Antibody Fv variants against ribosomal protein uL30

The target is bacterial uL30, a protein of the large ribosomal subunit.

Target sequence: MPGKKAAHTKKTPVKAYNRTAHDGKKSGGTVKIKWVVSFISCTDDMRQTIRGLGLRRMHQVVERQDTPAVRGMIHKVRHLVEVVE

Starting Fv: VH: QVQLVQSGAEVKKPGASVKVSCKASGYDFLIGRINWVRQAPGQGLEWMGDIIMVLGRTQYDKKFQGRVTMTRDTSISTAYMELSRLRSDDTAVYYCARQWYDLSSGYHGAVWGQGTTVTVSS VL: DIQMTQSPSFLSASVGDRVTITCRASQGIYGDLAWYQQKPEKAPKRLIYAASNLQSGVPSRFSGSGSGTEFTLTISSLQPEDFATYYCQQSYSVPYTFGQGTKLEIK

The predicted pose of the binder on its target:
Amino acid sequence: MPGKKAAHTKKTPVKAYNRTAHDGKKSGGTVKIKWVVSFISCTDDMRQTIRGLGLRRMHQVVERQDTPAVRGMIHKVRHLVEVVE
Amino acid sequence: QVQLVQSGAEVKKPGASVKVSCKASGYDFLIGRINWVRQAPGQGLEWMGDIIMVLGRTQYDKKFQGRVTMTRDTSISTAYMELSRLRSDDTAVYYCARQWYDLSSGYHGAVWGQGTTVTVSS
Amino acid sequence: DIQMTQSPSFLSASVGDRVTITCRASQGIYGDLAWYQQKPEKAPKRLIYAASNLQSGVPSRFSGSGSGTEFTLTISSLQPEDFATYYCQQSYSVPYTFGQGTKLEIK
């Protein structure tokens, strides 16, 4: 079920995320992460975690290696991000 | 065991409203989204919208904008879809659905509620 | 809105056959596509996510491929329990549209 993409733009919602890596072929051991909630009211630690995941803009999707370290970062900010498929 | 259990069948007259519930269990309800999908008799699946649980923020298909409201009550882990100004072509089975990624195992899950039949007839 | 078009709309095949269903998107969606199976009076069940990943618990005779605008679902050796309707769905942009469905009948 696709509930993980936001139609945030006023004119062209299809460009809601960064398309740096995924070309329709699965890279074994990756995870796609979307930034969905602003960190304005969050701690500096959470803000640094968002930046460390490579998320630079709201609604951006990044693809990362699925490692324990990346999973730990996702867990820390789990109320701010979604794992998308 | 992630589970979504929906409210029972409804019969409505044109012009009325219906509110379908979707009670979730087996996970942290604040994580992720709940989607609503409907299916008219003999027809295909139609995505209606979704709601992100932590904010209560919604996205709707434009064809339902102004008639649909998706909400949640986090205290009882329940999502709702309300459709107003019902007409006969709103007769359908309404589903809630969720997919998720389990951070501890890397498991990708998908679960659907059992469906709620809404019949709109004069 | 992104239109998803499945072909064929109906398919009749025998147990043991190799079956291929296609889904075409009206614009590029990268790999943001899922395949669902639905049996009569049941909720849909996800078979494939992200174009090519097999959902846990789904038999390995099911596979998915494709990227961009053209996608396929393949059943390598059709079984009697595979009688169902199959849907693709894109998750690239709202609204997250489904294909019209492919009804698979077993001869």

The site spans the target's helical residues R71, I74, H75, R78 and H79, strand residues V31, K32, E82 and V83, and loop residues V36, V37, D66 and the terminal E85. The starting Fv also touches the N-terminal stretch. Binder residues carry the prefix H: (heavy) or L: (light), and target residues have none. Numbering is sequential along each chain. All structures and outcomes here are computed predictions, with no measured affinities behind them. Each mutant is built on and compared with the parent, the best design so far.

Mutant 1. H:Y101W is predicted to be severely damaging. In CDR-H3, the tyrosine rests against V31 and V83 and hydrogen-bonds to D66 and R71. Tryptophan is bulkier and lacks the hydroxyl, but the mutant has no reliable modelled placement, so the cause is uncertain.

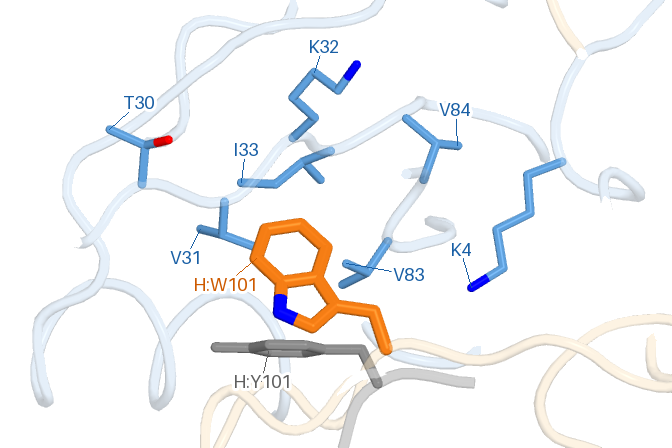
H:Y101W overlaid on the parent's pose near V31 and V83, with the old side chain gray, the new one orange and target residues blue. Only one of the repeated predictions is pictured each time, with dashes for its possible hydrogen bonds; only those that persist from model to model count as bonds in the text.

Mutant 2. L:D32Y is predicted to boost binding and becomes the parent. This CDR-L1 position gives up salt bridges with R19 and K32, and the new ring lies against E85 as the Fv repositions. A broad aromatic surface may suit the target's C-terminal end better than a short acid does.

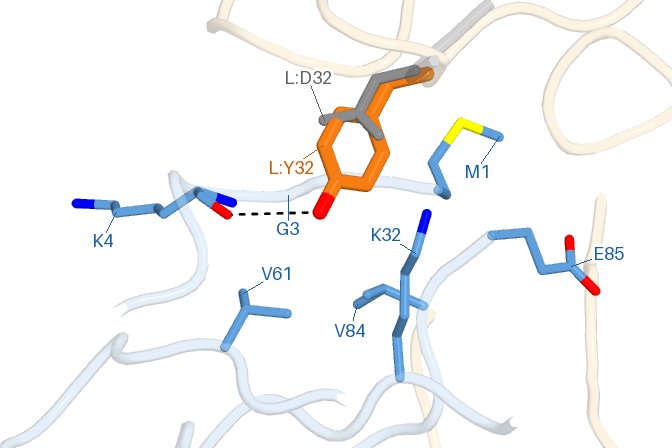
L:D32Y with target K32, V84 and E85.

Mutant 3. With H:Q99L, the Fv is far less likely to bind, by the model. The CDR-H3 glutamine contacts M1 in the parent, whereas the leucine mutant cannot be placed with confidence. The position may need a polar side chain, and glutamine stays.

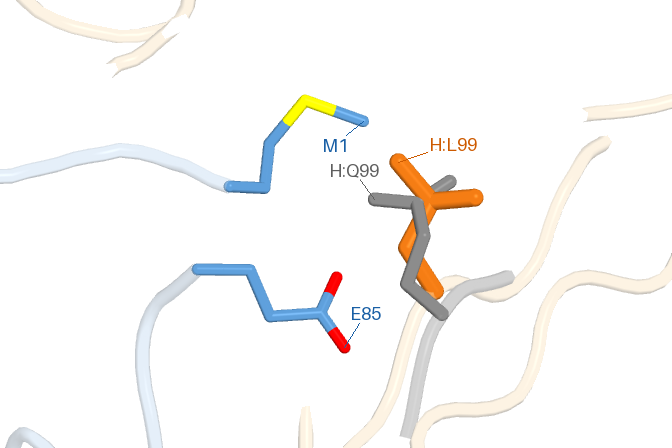
H:Q99L superimposed on the parent's pose, beside M1 and E85.

Mutant 4. L:S91T is predicted to be tolerated, with no real gain, and is not kept. The CDR-L3 serine only grazes P2 and E85. In a shifted pose, threonine forms a main-chain hydrogen bond with the backbone of K5, a contact that does not directly use its added methyl group.

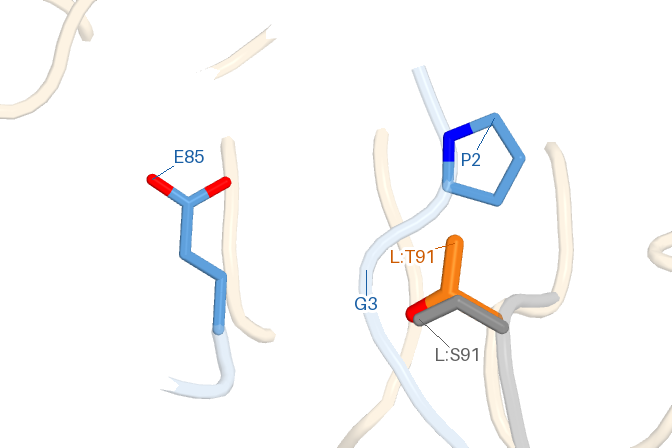
L:S91T near P2, G3 and E85, with the parent overlaid on the new pose.

Mutant 5. H:L55N is predicted to be advantageous and is carried forward. Leucine in CDR-H2 sits against V37, which asparagine hardly reaches. The pose changes, and H:I52 loses its packing against V36. These reduced contacts do not explain the improvement.

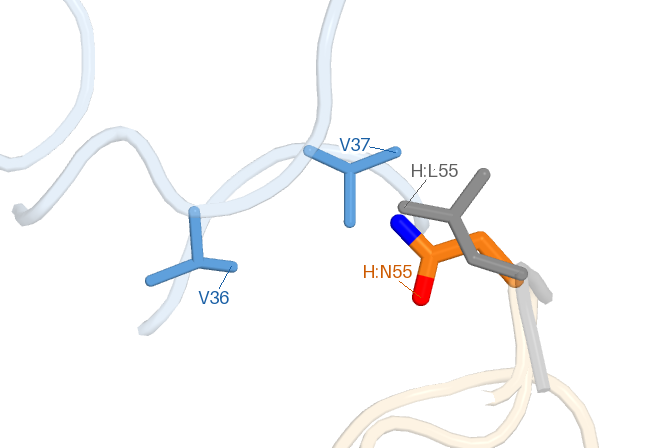
H:L55N beside target V36 and V37.

Mutant 6. L:Y92F leaves predicted binding about level, so the parent stands. The CDR-L3 tyrosine has no consistent partner, while phenylalanine leans on K11 and their backbones share a hydrogen bond. The accompanying movement takes L:Y32 off V84, perhaps offsetting that gain.

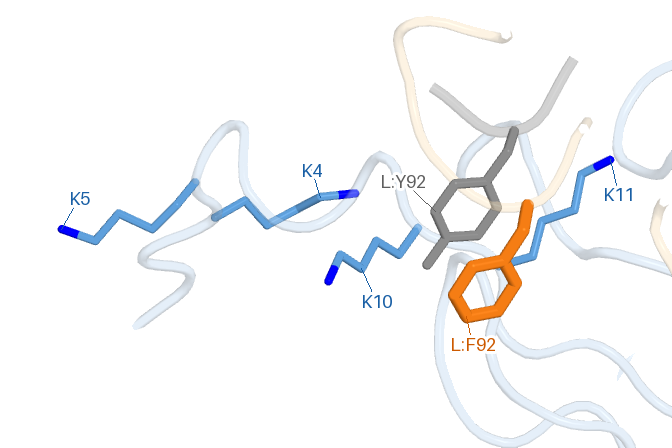
L:Y92F with target K4, K5, K10 and K11.

Mutant 7. H:Y101W/H:L103F makes binding more likely, by the model, and the pair enters the parent. H:101 trades its hydrogen bonds to D66 and R71 for packing across V31, R71 and I74, while keeping V83. H:103 narrows from R71, I74 and H75 to H75 alone. In the new pose, H:Q99 hydrogen-bonds to E85, the H:S104 backbone bonds to R71, and L:Y30 meets T12. The indole plausibly suits this largely nonpolar patch. However, the same tryptophan fares badly in mutant 1, and since both H:103 and the parent differ here, neither substitution can take sole credit.

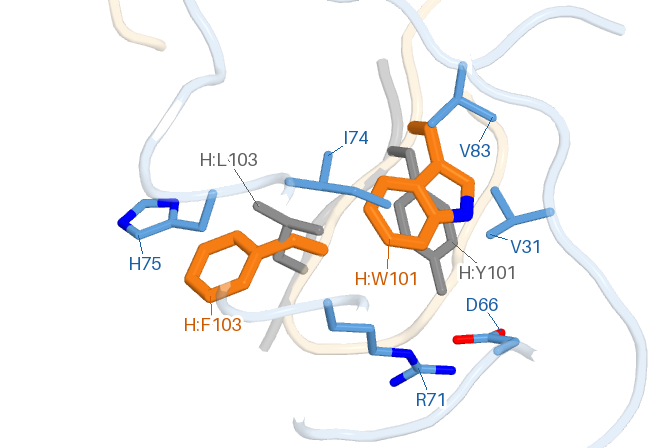
H:Y101W/H:L103F among V31, D66, R71, I74, H75 and V83.

Mutant 8. H:Q59M/H:S105E is predicted to diminish binding sharply and is dropped. Methionine loses the contact that the CDR-H2 glutamine makes with A6, and glutamate in CDR-H3, like serine, only brushes R71. The Fv moves, separating H:Q99 from E85, L:Y30 from T12 and L:Y32 from K11. These losses may explain the decline, but the roles of the two substitutions cannot be told apart.

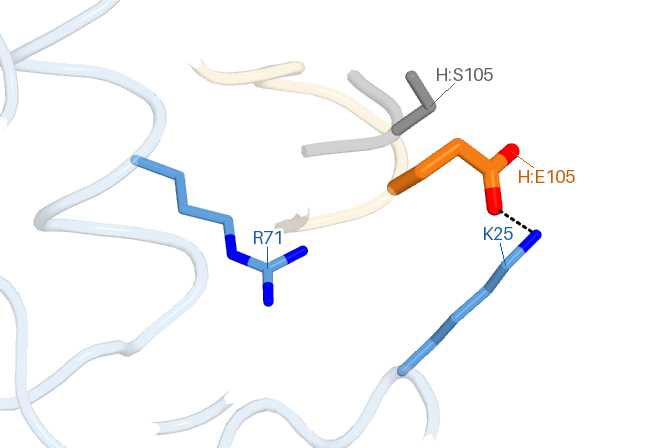
H:S105E with target K25 and R71.

Mutant 9. L:S91R is predicted to be neutral and is not adopted. Serine's backbone hydrogen bond to K11 disappears, and arginine finds no lasting partner. As the pose adjusts, L:Y32 moves from K11 to K32, H:Q99 releases E85 and L:Y30 leaves T12. The contacts do not show why this costs so little.

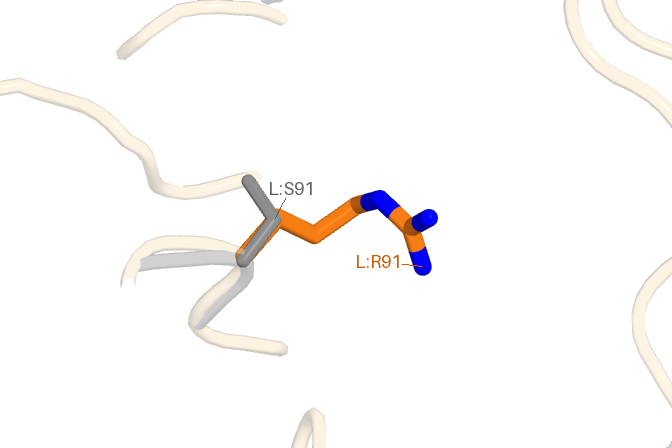
L:S91R, with the parent superimposed on the new pose.

Mutant 10. For H:S105Y, the prediction is a large loss of binding, and serine stays. Its marginal contact with R71 gives way to a tyrosine with no stable contact. In the altered pose, both H:Q99 and H:H108 lose hydrogen bonds to E85, and L:Y30 loses T12. Together with mutant 8, this suggests that a larger residue here disturbs how CDR-H3 sits.

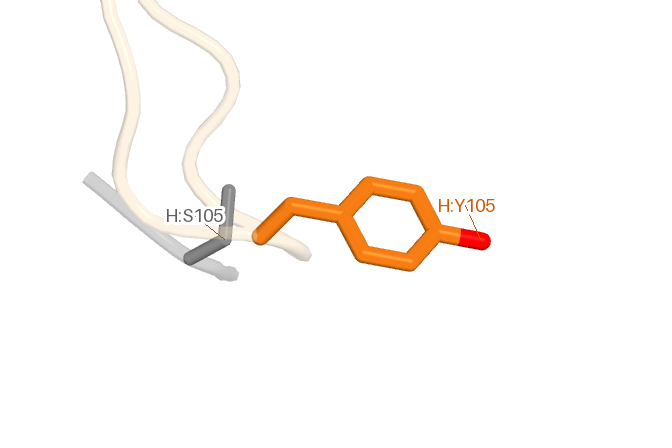
H:S105Y, with the parent placed onto the mutant's pose.

Mutant 11. H:Q99R is predicted to be advantageous, giving a new parent. The hydrogen bond to E85 becomes a salt bridge, and L:Y32 gains packing against K32. A positive charge appears well matched to the acidic end of the target, consistent with the poor showing of nonpolar leucine at this position.

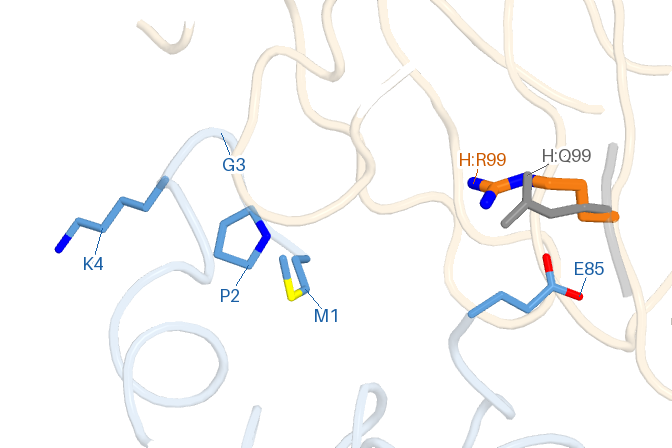
H:Q99R with E85 and the target's N-terminal residues M1 to K4.

Mutant 12. H:W101V is much less likely to bind, by the model, so tryptophan is retained. Of V31, R71, I74 and V83, valine reaches only V83. The complex rearranges, with H:F103 moving from H75 to I74 and V83, and L:Y92 gaining a backbone hydrogen bond with K11. Meanwhile, H:S104 loses R71 and L:Y32 loses K32. Valine seems too small to cover the patch, even with its neighbour moving in.

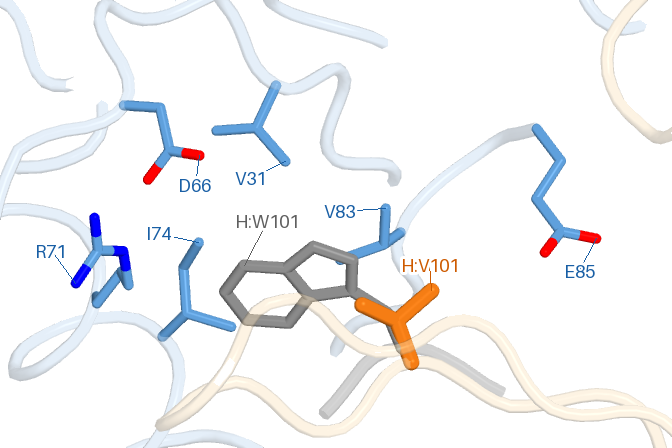
H:W101V with target V31, R71, I74 and V83.

Mutant 13. H:I52R/H:R57S is predicted to diminish binding and is set aside. In CDR-H2, isoleucine only skims V36 and V37, whereas H:R52 hydrogen-bonds to the backbones of R78, H79 and V81 and forms a salt bridge with E82. H:57 has no steady contact before or after. The shifted pose adds a bond from the H:S105 backbone to R71, but breaks the H:D28 hydrogen bond to H79 and lifts H:I31 off R78 and H79. The displaced CDR-H1 contacts may be worth more than the new ones.

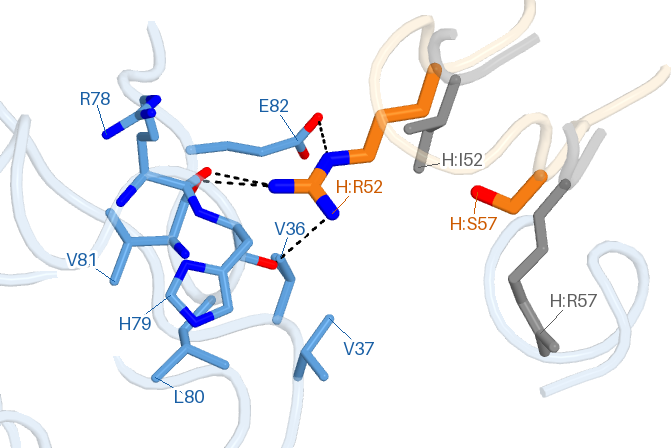
H:I52R/H:R57S near R78, H79, V81 and E82, with the parent overlaid on the new pose.

Mutant 14. H:R33N is predicted to be highly damaging, and the parent is unchanged. The CDR-H1 arginine forms a salt bridge with E82, which short, neutral asparagine cannot reproduce. No dependable pose emerges, suggesting that this charge pair anchors the Fv.

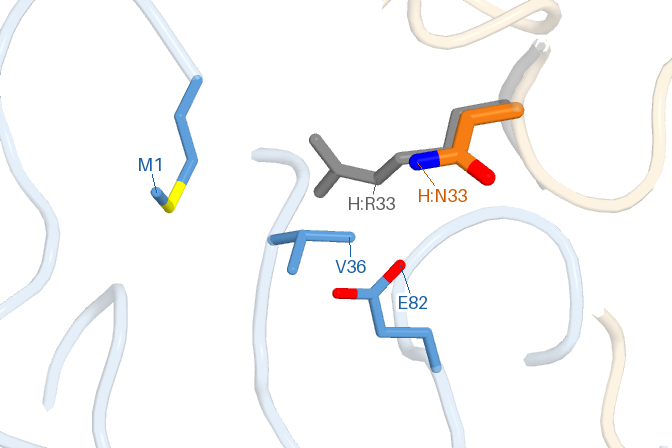
H:R33N laid over the parent's pose, near M1, V36 and E82.

Mutant 15. H:H108Y/L:A50R lowers the modelled likelihood of binding and is not kept. Tyrosine in CDR-H3 contacts V83 and E85 but lacks histidine's hydrogen bond to E85. Arginine in CDR-L2 still touches E85, without alanine's backbone bond. The pose also changes, parting L:Y30 from P13, L:Y32 from K32 and L:Y49 from E85. Added bulk may crowd the target's terminus, though either substitution could be responsible.

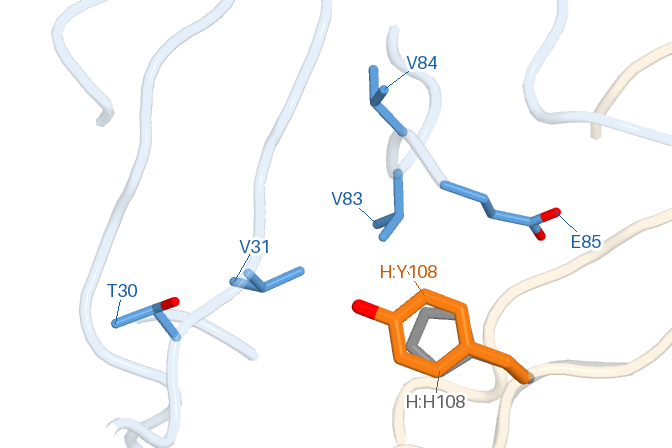
H:H108Y beside target V83, V84 and E85.

The best design overall is mutant 11, which carries H:L55N/H:Q99R/H:Y101W/H:L103F/L:D32Y. By the model, it is far more likely to bind than the starting Fv, and its interface is predicted with confidence.

Final Fv: VH: QVQLVQSGAEVKKPGASVKVSCKASGYDFLIGRINWVRQAPGQGLEWMGDIIMVNGRTQYDKKFQGRVTMTRDTSISTAYMELSRLRSDDTAVYYCARRWWDFSSGYHGAVWGQGTTVTVSS VL: DIQMTQSPSFLSASVGDRVTITCRASQGIYGYLAWYQQKPEKAPKRLIYAASNLQSGVPSRFSGSGSGTEFTLTISSLQPEDFATYYCQQSYSVPYTFGQGTKLEIK

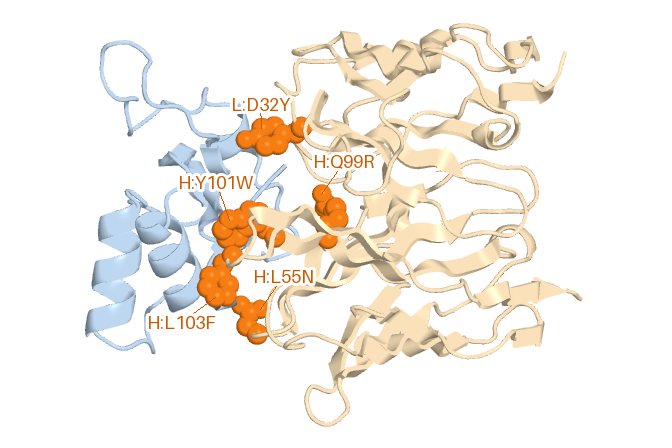
The final complex, with the target pale blue, the binder pale orange and side chains that differ from the start as orange spheres.

Against this target, the predictions favor arginines facing the two glutamates: H:R33 at E82 and H:R99 at E85. Around E85, they favor keeping the L:R46 salt bridge, the hydrogen bonds from H:H108 and the L:A50 backbone, and aromatic packing from L:Y32 and L:Y49. The surface formed by V31, R71, I74, H75 and V83 is best served by tryptophan at H:101 together with phenylalanine at H:103. H:D28 and H:I31 hold the helix around H79, and asparagine is preferred to leucine at H:55 for unclear reasons.

The predictions argue against removing the charge at H:33, placing leucine at H:99, shrinking H:101, enlarging H:105, or adding bulk at H:108 and L:50 together. The substitutions tried at L:91 and L:92 make little difference, and new contacts need weighing against those lost when the Fv moves.